The target was an NTF2-related export protein from Neoptera, a group of winged insects, and its sequence may cover just one domain.

Target sequence: MSFYQMMRTQIDTACTTAEAFTKLYYESVDKKRHQMARLYMDNGLLVWNGNGANGKDDIQKFFQELPRTEHTLTTLDAQPIVDDAVATQLTFLIQVSGTVRLSGAPMKPFQQTFMITAQGDKWKIVSDCFRLQDGLF

The starting design was a 72-residue minibinder: GEGDEYVIEFPNGDILVGRLVEIDGDWWWEIKMHFLDDDDDDNDANKVYVPYPVEEVGNRPAPKILYKLPRQ

A model of the two together, with the target as the first chain:
């Protein structure tokens, strides 16, 4: 098995995993918010439009207080993270763009970046950064 | 053999079940991953493939077989 064949397979796995993950993630935040914290590592980090939540309890509280959302995805990109910090752990970087409607307000564009890692046979979110792209203007 | 399931240990100490598969002349550990504790979605897209047997490609140690599981 060459390095290039292994890398190509890891890229394919990252893309396939990201499709399944984002389908579950946005269904959960839109329709099943009680389970949001279960997707995160115990010490996972969420930064939602500049608002930080660290750890499962704070993340669950954040999502329970967030207005109802309806997400529509436009783009999805994924890549494996290959460096010494995660050399023995399978970790993917996932980047999403789309639109979100909060509590009947007008749709706004957003970008979201996840880092997910394999913890045993479970995928867990290590970090999650969400940004509304309605402009600095 | 191909299609058999094994209990394998990763270098970080994780112990998982992997199924041995051959894809296009190369051997892989096929590992079913989950997003939630009670994953009800039987989705093939939630599988990870780890090369078998890779001692090291770029200093990545390979998982080791602990024992074979009986076939269903």
């Amino acid at each position: 098995m060459s390095f290039y064949q292994m890398m190509r397979t890891q890229i394919d796995t990252a893309c396939t995993t990201a499709e399944a993950f984002t389908k579950l993630y946005y269904e959960s935040v839109d329709k099943k918010r009680h389970q949001m914290a279960r997707l995160y590592m115990d010490n996972g980090l969420l930064v939602w439009n500049g608002n930080g939540a660290n750890g499962k309890d704070d993340i669950q509280k954040f999502f329970q207080e967030l207005p109802r959302t309806e997400h529509t995805l436009t783009t999805l990109d994924a890549q494996p993270i290959v460096d010494d910090a995660v050399a023995t752990q399978l970790t993917f970087l996932i980047q999403v763009s789309g639109t979100v409607r909060l509590s009947g307000a007008p749709m706004k564009p957003f970008q979201q970046t996840f880092m997910i890692t394999a913890q045993g046979d479970k995928w867990k979110i290590v970090s999650d950064c969400f940004r509304l792209q309605d402009g600095l203007f | 053999g191909e299609g058999d399931e094994y209990v394998i240990e990763f270098p970080n100490g994780d112990i998982l079940v992997g199924r041995l598969v051959e894809i296009d002349g190369d051997w892989w550990w096929e590992i079913k991953m989950h997003f939630l504790d009670d994953d009800d979605d039987d989705n093939d897209a939630n599988k990870v493939y780890v090369p078998y047997p890779v001692e090291e490609v770029g200093n990545r140690p390979a998982p080791k077989i602990l024992y074979k599981l009986p076939r269903q």

The site spanned a helical face of the target, running from Met6 to Leu24, the nearby Arg38 and Leu39, and a loop and strand from Gly120 to Lys124. The binder met it with several strands and a long loop. Nothing here was measured: every structure was predicted, and every outcome was inferred from those predictions. Each mutant was built on, and compared with, the best design so far, called the parent.

## Mutant 1

The predicted effect of H34N, L36K and A45E on binding was a large reduction, and the mutant could not be placed reliably. In the parent, binder His34 had made backbone hydrogen bonds to target Asp121 and Trp123, while binder Leu36 lay against target Leu24, Arg38 and Leu39. Lysine may have suited that greasy, positively charged patch poorly. Binder Ala45 had no lasting contact.

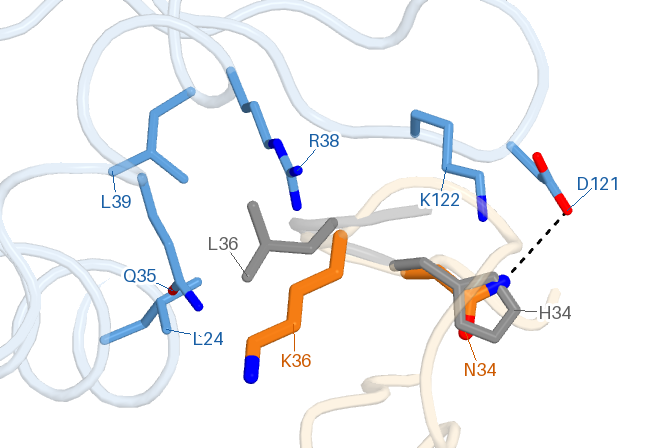
L36K and H34N near target Leu24, Arg38, Leu39 and Asp121, with old side chains gray, new ones orange and target residues blue. These views use one predicted model apiece and draw its polar contacts as dashes; only those that persist from model to model count as bonds in the text.

## Mutant 2

Swapping in W28Y and A45S gave a stronger predicted binder. Binder Tyr28 covered target Met1 and Thr9 as tryptophan had, and Ser45 made no regular contact. Elsewhere, binder Asn46 gained a hydrogen bond to target Trp123 and binder Pro51 reached target Thr9, suggesting a slightly closer fit. Both changes were carried forward.

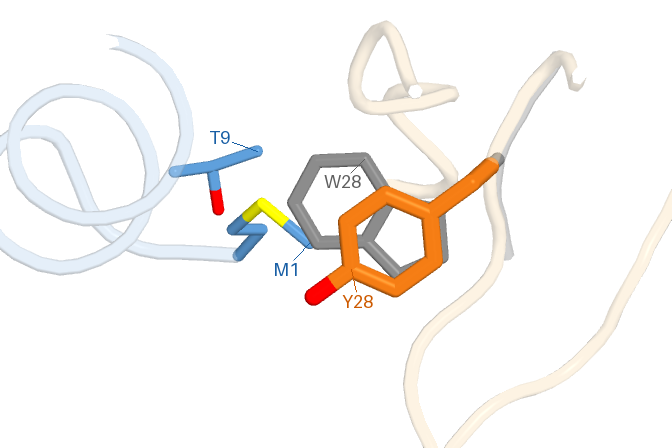
W28Y beside target Met1 and Thr9.

## Mutant 3

Following Y28W and L36W, the target was predicted to be bound about as well as by the parent. Binder Trp36 kept leucine's partners and added target Ser28 and Gln35, so there seemed to be room for a large ring. Binder Trp28 still met target Met1 and Thr9, but binder Pro11 and Pro51 lost contacts. Gains and losses may have cancelled, and the parent stayed.

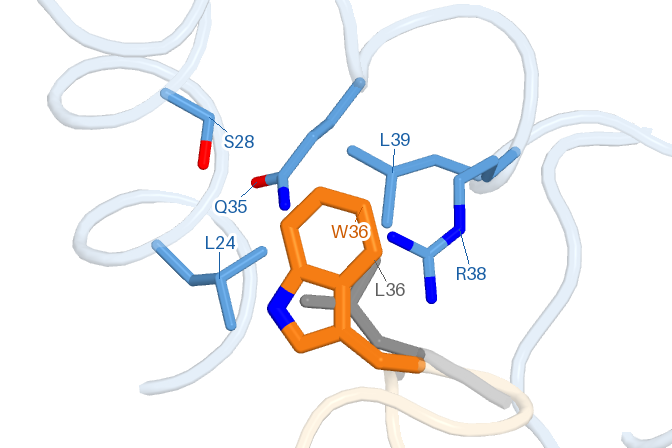
L36W among target Leu24, Ser28, Gln35, Arg38 and Leu39.

## Mutant 4

F35V, D44Y and V48M amounted to a predicted downgrade. Binder Phe35 had filled a hydrophobic pocket formed by target Thr17, Ala20, Phe21, Leu24 and Trp123, of which valine reached only Phe21 and Leu24. Binder Tyr44 gained a hydrogen bond to target Glu27, and binder Met48 extended to target Leu90 and Trp123. The underfilled pocket plausibly outweighed these additions.

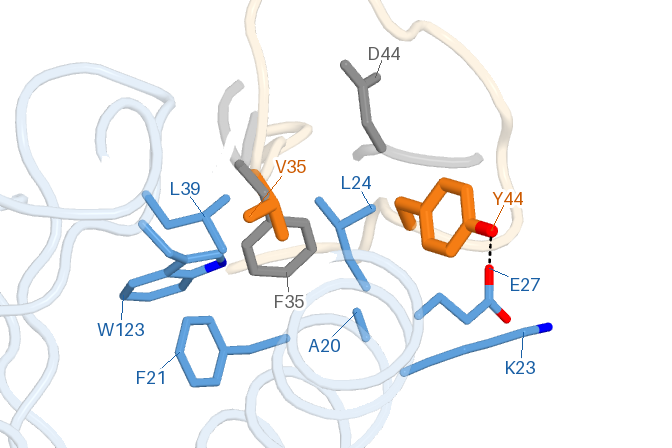
F35V and D44Y near target Phe21, Lys23, Leu24, Glu27 and Trp123.

## Mutant 5

The effect of N12S, F35Y and D38Y was a large reduction in predicted binding, with no dependable pose. Binder Asn12 had hydrogen-bonded to target Thr88 and Gln89, and binder Asp38 had formed a salt bridge with target Arg38, which tyrosine cannot do. Binder Tyr35 would also have brought a hydroxyl into the hydrophobic pocket. Any of these could have mattered.

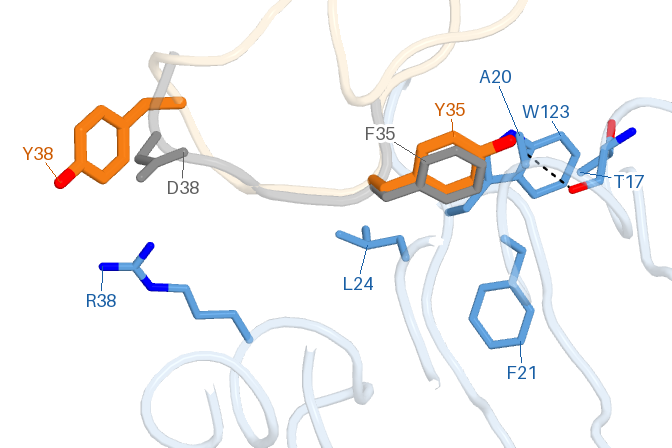
F35Y and D38Y near target Phe21, Leu24, Arg38 and Trp123.

## Mutant 6

With Y28W, H34Y and N46V swapped in, the mutant was expected to bind much like the parent, which was retained. Binder Tyr34 kept the hydrogen bonds to target Asp121 and Trp123, which use the backbone, and also leaned on Asp121. Binder Val46 gave up asparagine's hydrogen bonds to target Thr17 and Trp123, suggesting these were dispensable or compensated. Binder Trp28 kept tyrosine's partners.

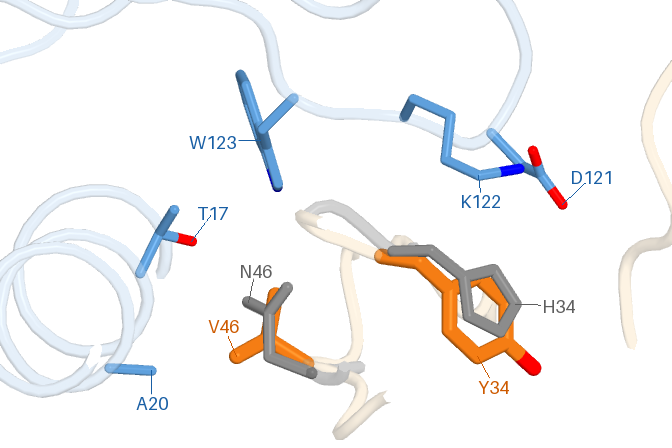
H34Y and N46V near target Thr17, Asp121, Lys122 and Trp123.

## Mutant 7

Following P11I, F35W and L36I, predicted binding was far worse than the parent's. Binder Ile11 only grazed target Thr88, and binder Ile36 lost target Leu24 while gaining Gln35. Binder Trp35 touched the same pocket residues as phenylalanine. Its larger ring may have fitted awkwardly, but the contacts alone did not explain so large a drop.

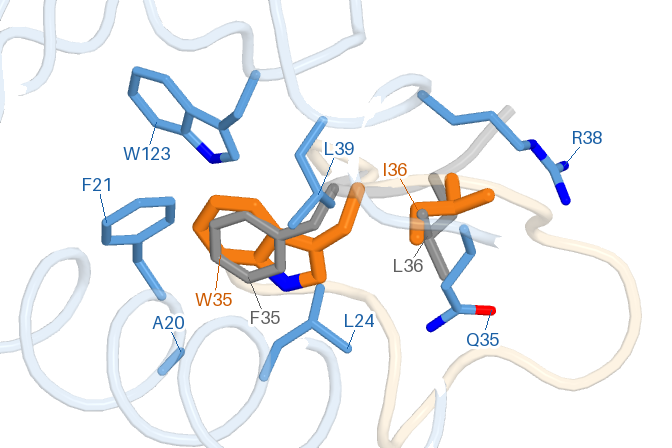
F35W and L36I near target Phe21, Leu24, Gln35, Leu39 and Trp123.

## Mutant 8

N46T, Y49F and P61I were a downgrade to modelled binding. Binder Thr46 kept the hydrogen bond to target Trp123 but lost the one to Thr17, while binder Phe49 and Ile61 only brushed the target. Mutant 6 had shed both bonds without a net cost, so the cause remained unclear.

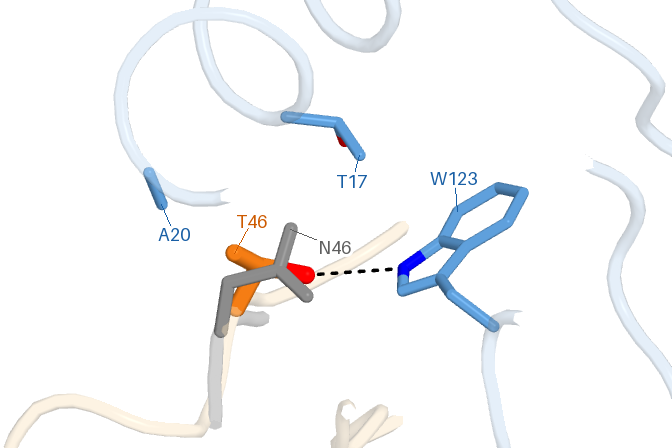
N46T beside target Thr17, Ala20 and Trp123.

## Mutant 9

The predicted effect of L36H and D37W was a reduction in binding. Binder His36 left the patch around target Leu24 and Leu39 for Lys122. Binder Trp37 took over those leucines, giving up aspartate's salt bridge to target Lys124. The residues had roughly traded places, suggesting that this patch preferred a hydrophobic partner and that the lost charge pair was costly.

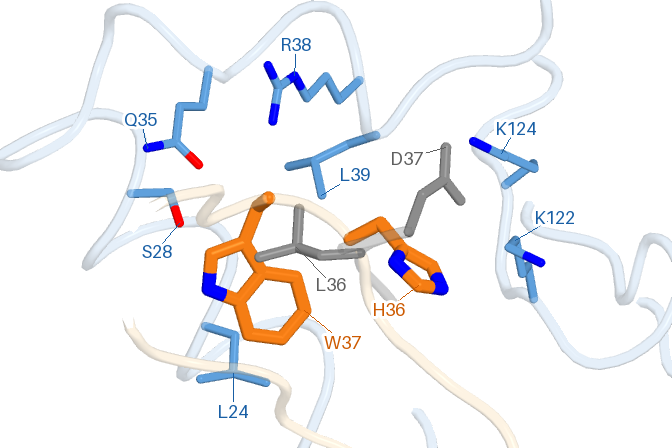
L36H and D37W near target Leu24, Leu39, Lys122 and Lys124.

## Mutant 10

Swapping in N12D, F35H and P61V produced a much weaker predicted binder whose position was uncertain. Histidine at binder position 35 offered a smaller, more polar ring to the hydrophobic pocket. Binder Asp12 lacked the side-chain hydrogen-bond donor that asparagine may have used near target Thr88 and Gln89. Binder Pro61 had made no consistent contact.

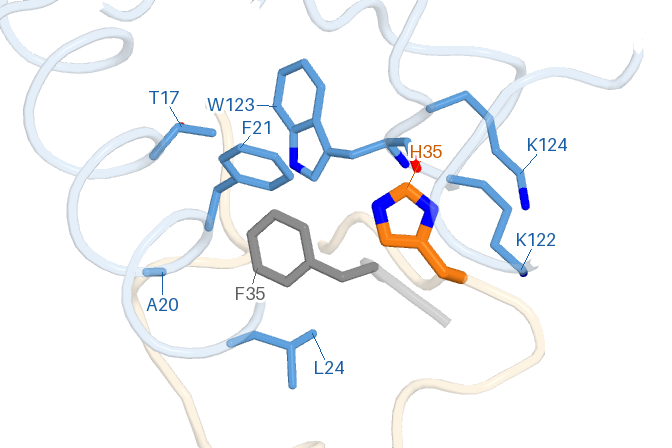
F35H laid onto the parent's pose, near target Ala20, Phe21, Leu24 and Trp123.

## Mutant 11

Following K32Y and F35D, the target was expected to be bound less well than by the parent. Binder Asp35 no longer occupied the pocket, consistent with the cost of burying a charge. The pose shifted, bringing binder Tyr32 against target Gly104 and Ala105. Binder His34 lost its backbone bond to target Trp123, and binder Asp37 its salt bridge to target Lys124.

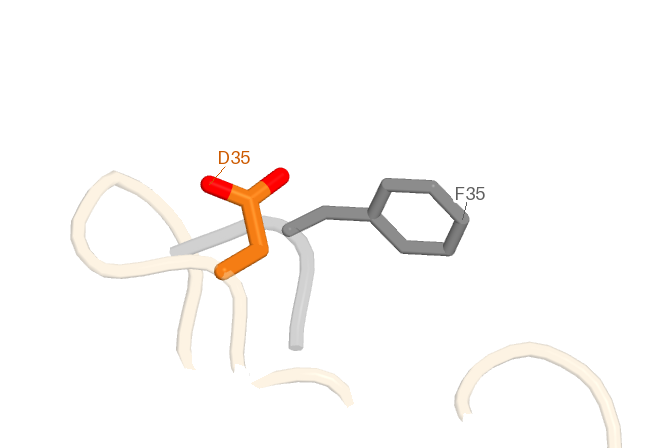
F35D with the parent laid onto the new pose, where no target residue was close enough to draw.

## Mutant 12

E22R and H34Y were a predicted upgrade, and both were carried forward. Binder position 22 stayed clear of the target, while binder Tyr34 preserved the backbone pairing and added contact with target Asp121. Binder Tyr28 gained a hydrogen bond to target Thr9, binder Val48 and Val50 settled against target Thr17 and Thr13 respectively, and binder Asn46 lost its hydrogen bonds. H34Y had also appeared in the neutral mutant 6, so it could not be credited alone.

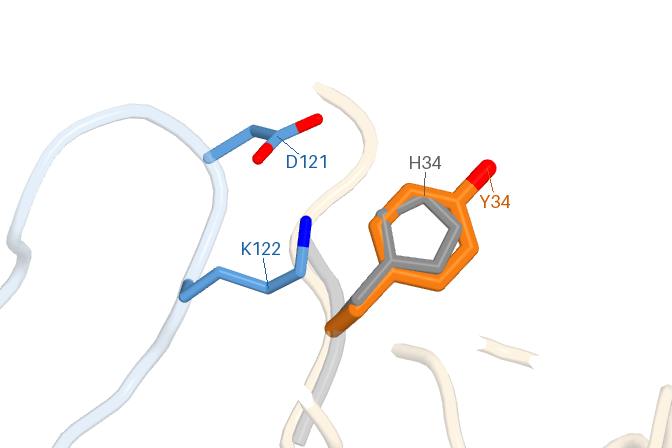
H34Y beside target Asp121 and Lys122.

## Mutant 13

The computed effect of V48T and R60I on binding was neutral, leaving the parent in place. Binder Thr48, similar in shape to valine, stayed against target Thr17 and added a hydrogen bond to Trp123. Binder position 60 moved from target Ala87 to Met6. Either both changes mattered little or they offset each other.

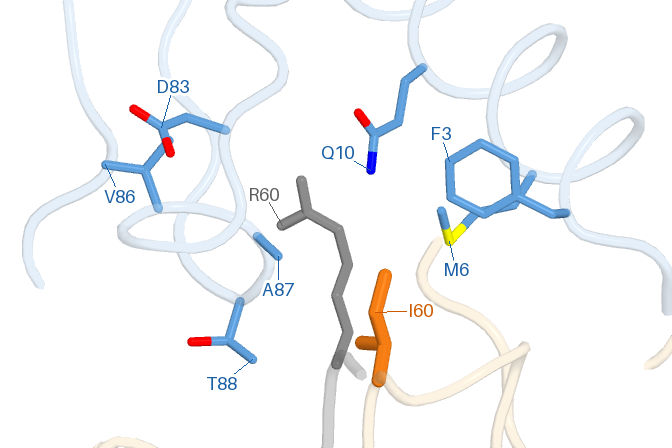
R60I near target Phe3, Met6, Gln10 and Ala87.

## Mutant 14

Swapping in D39P, D44P and V48T made a stronger predicted binder, which became the parent. Binder Thr48 again hydrogen-bonded to target Trp123. The prolines hardly met the target, but may have stiffened the acidic loop and eased its internal repulsion. In that loop, binder Asp37 gained a salt bridge to target Lys122, binder Asp38 a backbone hydrogen bond to target Arg38, and binder Asp40 a hydrogen bond to target His34.

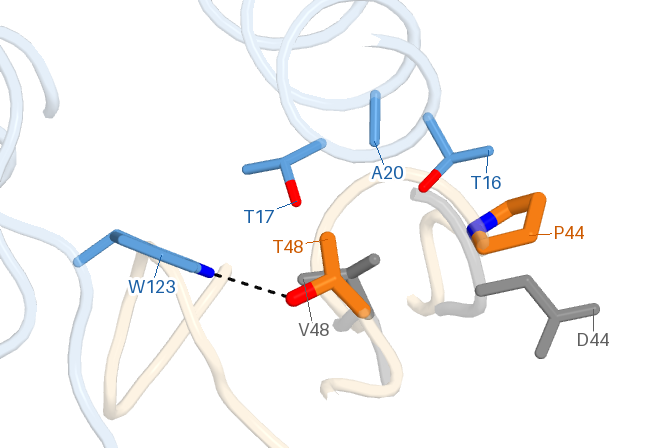
V48T and D44P near target Thr16, Thr17, Ala20 and Trp123.

## Mutant 15

Following E5V, N43D and R60I, modelled binding was far poorer than the parent's. Binder Asn43 had hydrogen-bonded to target Glu27, and aspartate lost that contact, perhaps through repulsion. The pose shifted, binder Ile60 met target Tyr4 instead of Met6, and binder Tyr28 left target Thr9. R60I had been tolerated in mutant 13, pointing more toward N43D or the noncontacting E5V.

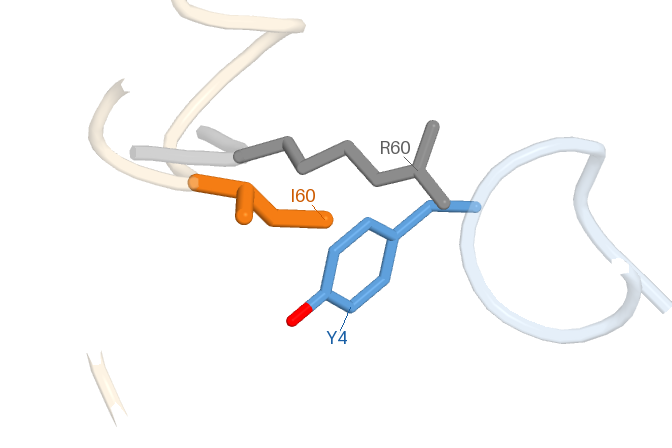
R60I beside target Tyr4, with the parent laid onto the new pose.

## Mutant 16

E5V, D41P and E56P were a large predicted downgrade, yielding no trustworthy pose. Binder Asp41 had sat near the like-charged target Glu27 but formed a salt bridge with target Lys32. Proline removed that charge and may have distorted the loop. Binder Glu5 and Glu56 had no stable contacts, so any harm there was probably indirect.

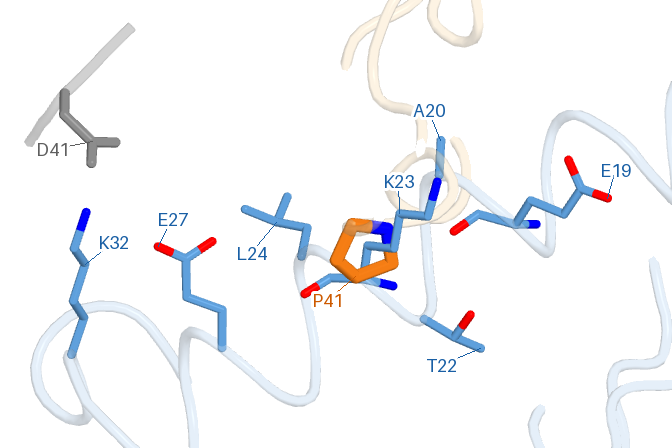
D41P laid onto the parent's pose, near target Lys23, Glu27 and Lys32.

## Mutant 17

The effect of M33N, D41H and V57Y was a steep reduction in predicted binding, with a different pose. Binder Met33 had nestled against target Ala118, Asp121, Lys122 and Trp123, whereas asparagine hydrogen-bonded to the backbone of target Gln10 and Asp12. Binder His41 lost the salt bridge, and binder Tyr57 met target Phe3 instead of Met1 and Met6. Losing methionine's hydrophobic anchor may have contributed.

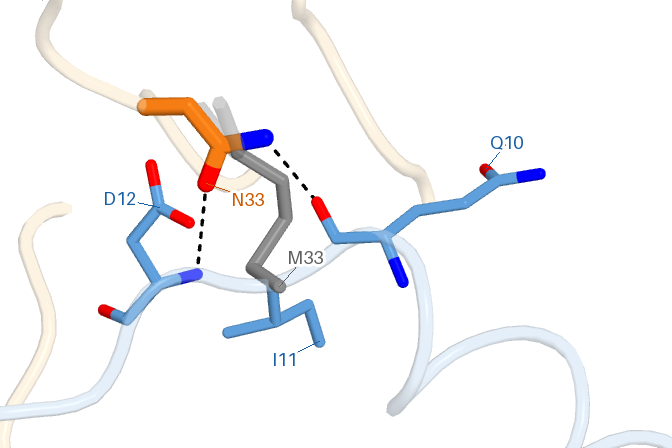
M33N near target Gln10, Ile11 and Asp12, with the parent laid onto the new pose.

## What the target wanted

The best design was mutant 14, which carried E22R, W28Y, H34Y, D39P, D44P, A45S and V48T. It had a confidently modelled interface and was predicted to bind far better than the start.

Final sequence: GEGDEYVIEFPNGDILVGRLVRIDGDWYWEIKMYFLDDPDDDNPSNKTYVPYPVEEVGNRPAPKILYKLPRQ

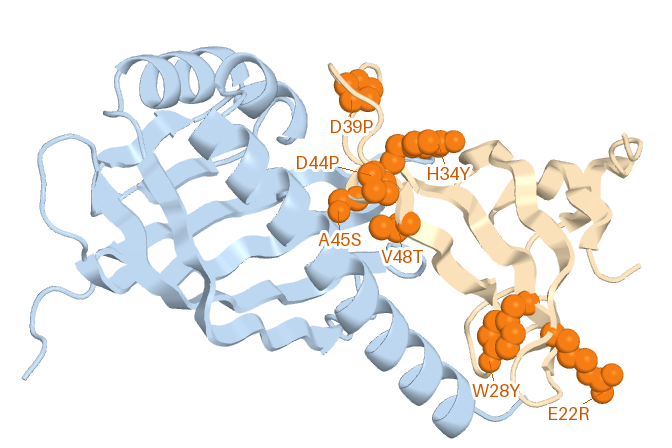
The final complex, with the target pale blue, the binder pale orange and side chains differing from the start as orange spheres.

The predictions favored a hydrophobic center: binder Phe35 in the pocket of target Ala20, Phe21, Leu24 and Trp123, flanked by binder Met33 against target Ala118 and Trp123 and binder Leu36 against target Leu24 and Leu39. Position 36 also accepted tryptophan. Between them, binder position 34 paired its backbone with target Asp121 and Trp123, whether as histidine or tyrosine.

Around that center, the favored design placed binder Tyr28 at target Thr9 and binder Thr48 at target Trp123, each combining packing with a hydrogen bond. Binder Asp37 and Asp41 faced target Lys122 and Lys32, neutral binder Asn43 faced target Glu27, and prolines sat at binder loop positions 39 and 44.

Because changes came in groups, these preferences remained inferences. The predictions argued most consistently against replacing binder Phe35, since every mutant that did so fared worse. They also discouraged polar side chains at binder positions 33 and 36, removing the aspartates that paired with target lysines, and placing another acid beside target Glu27.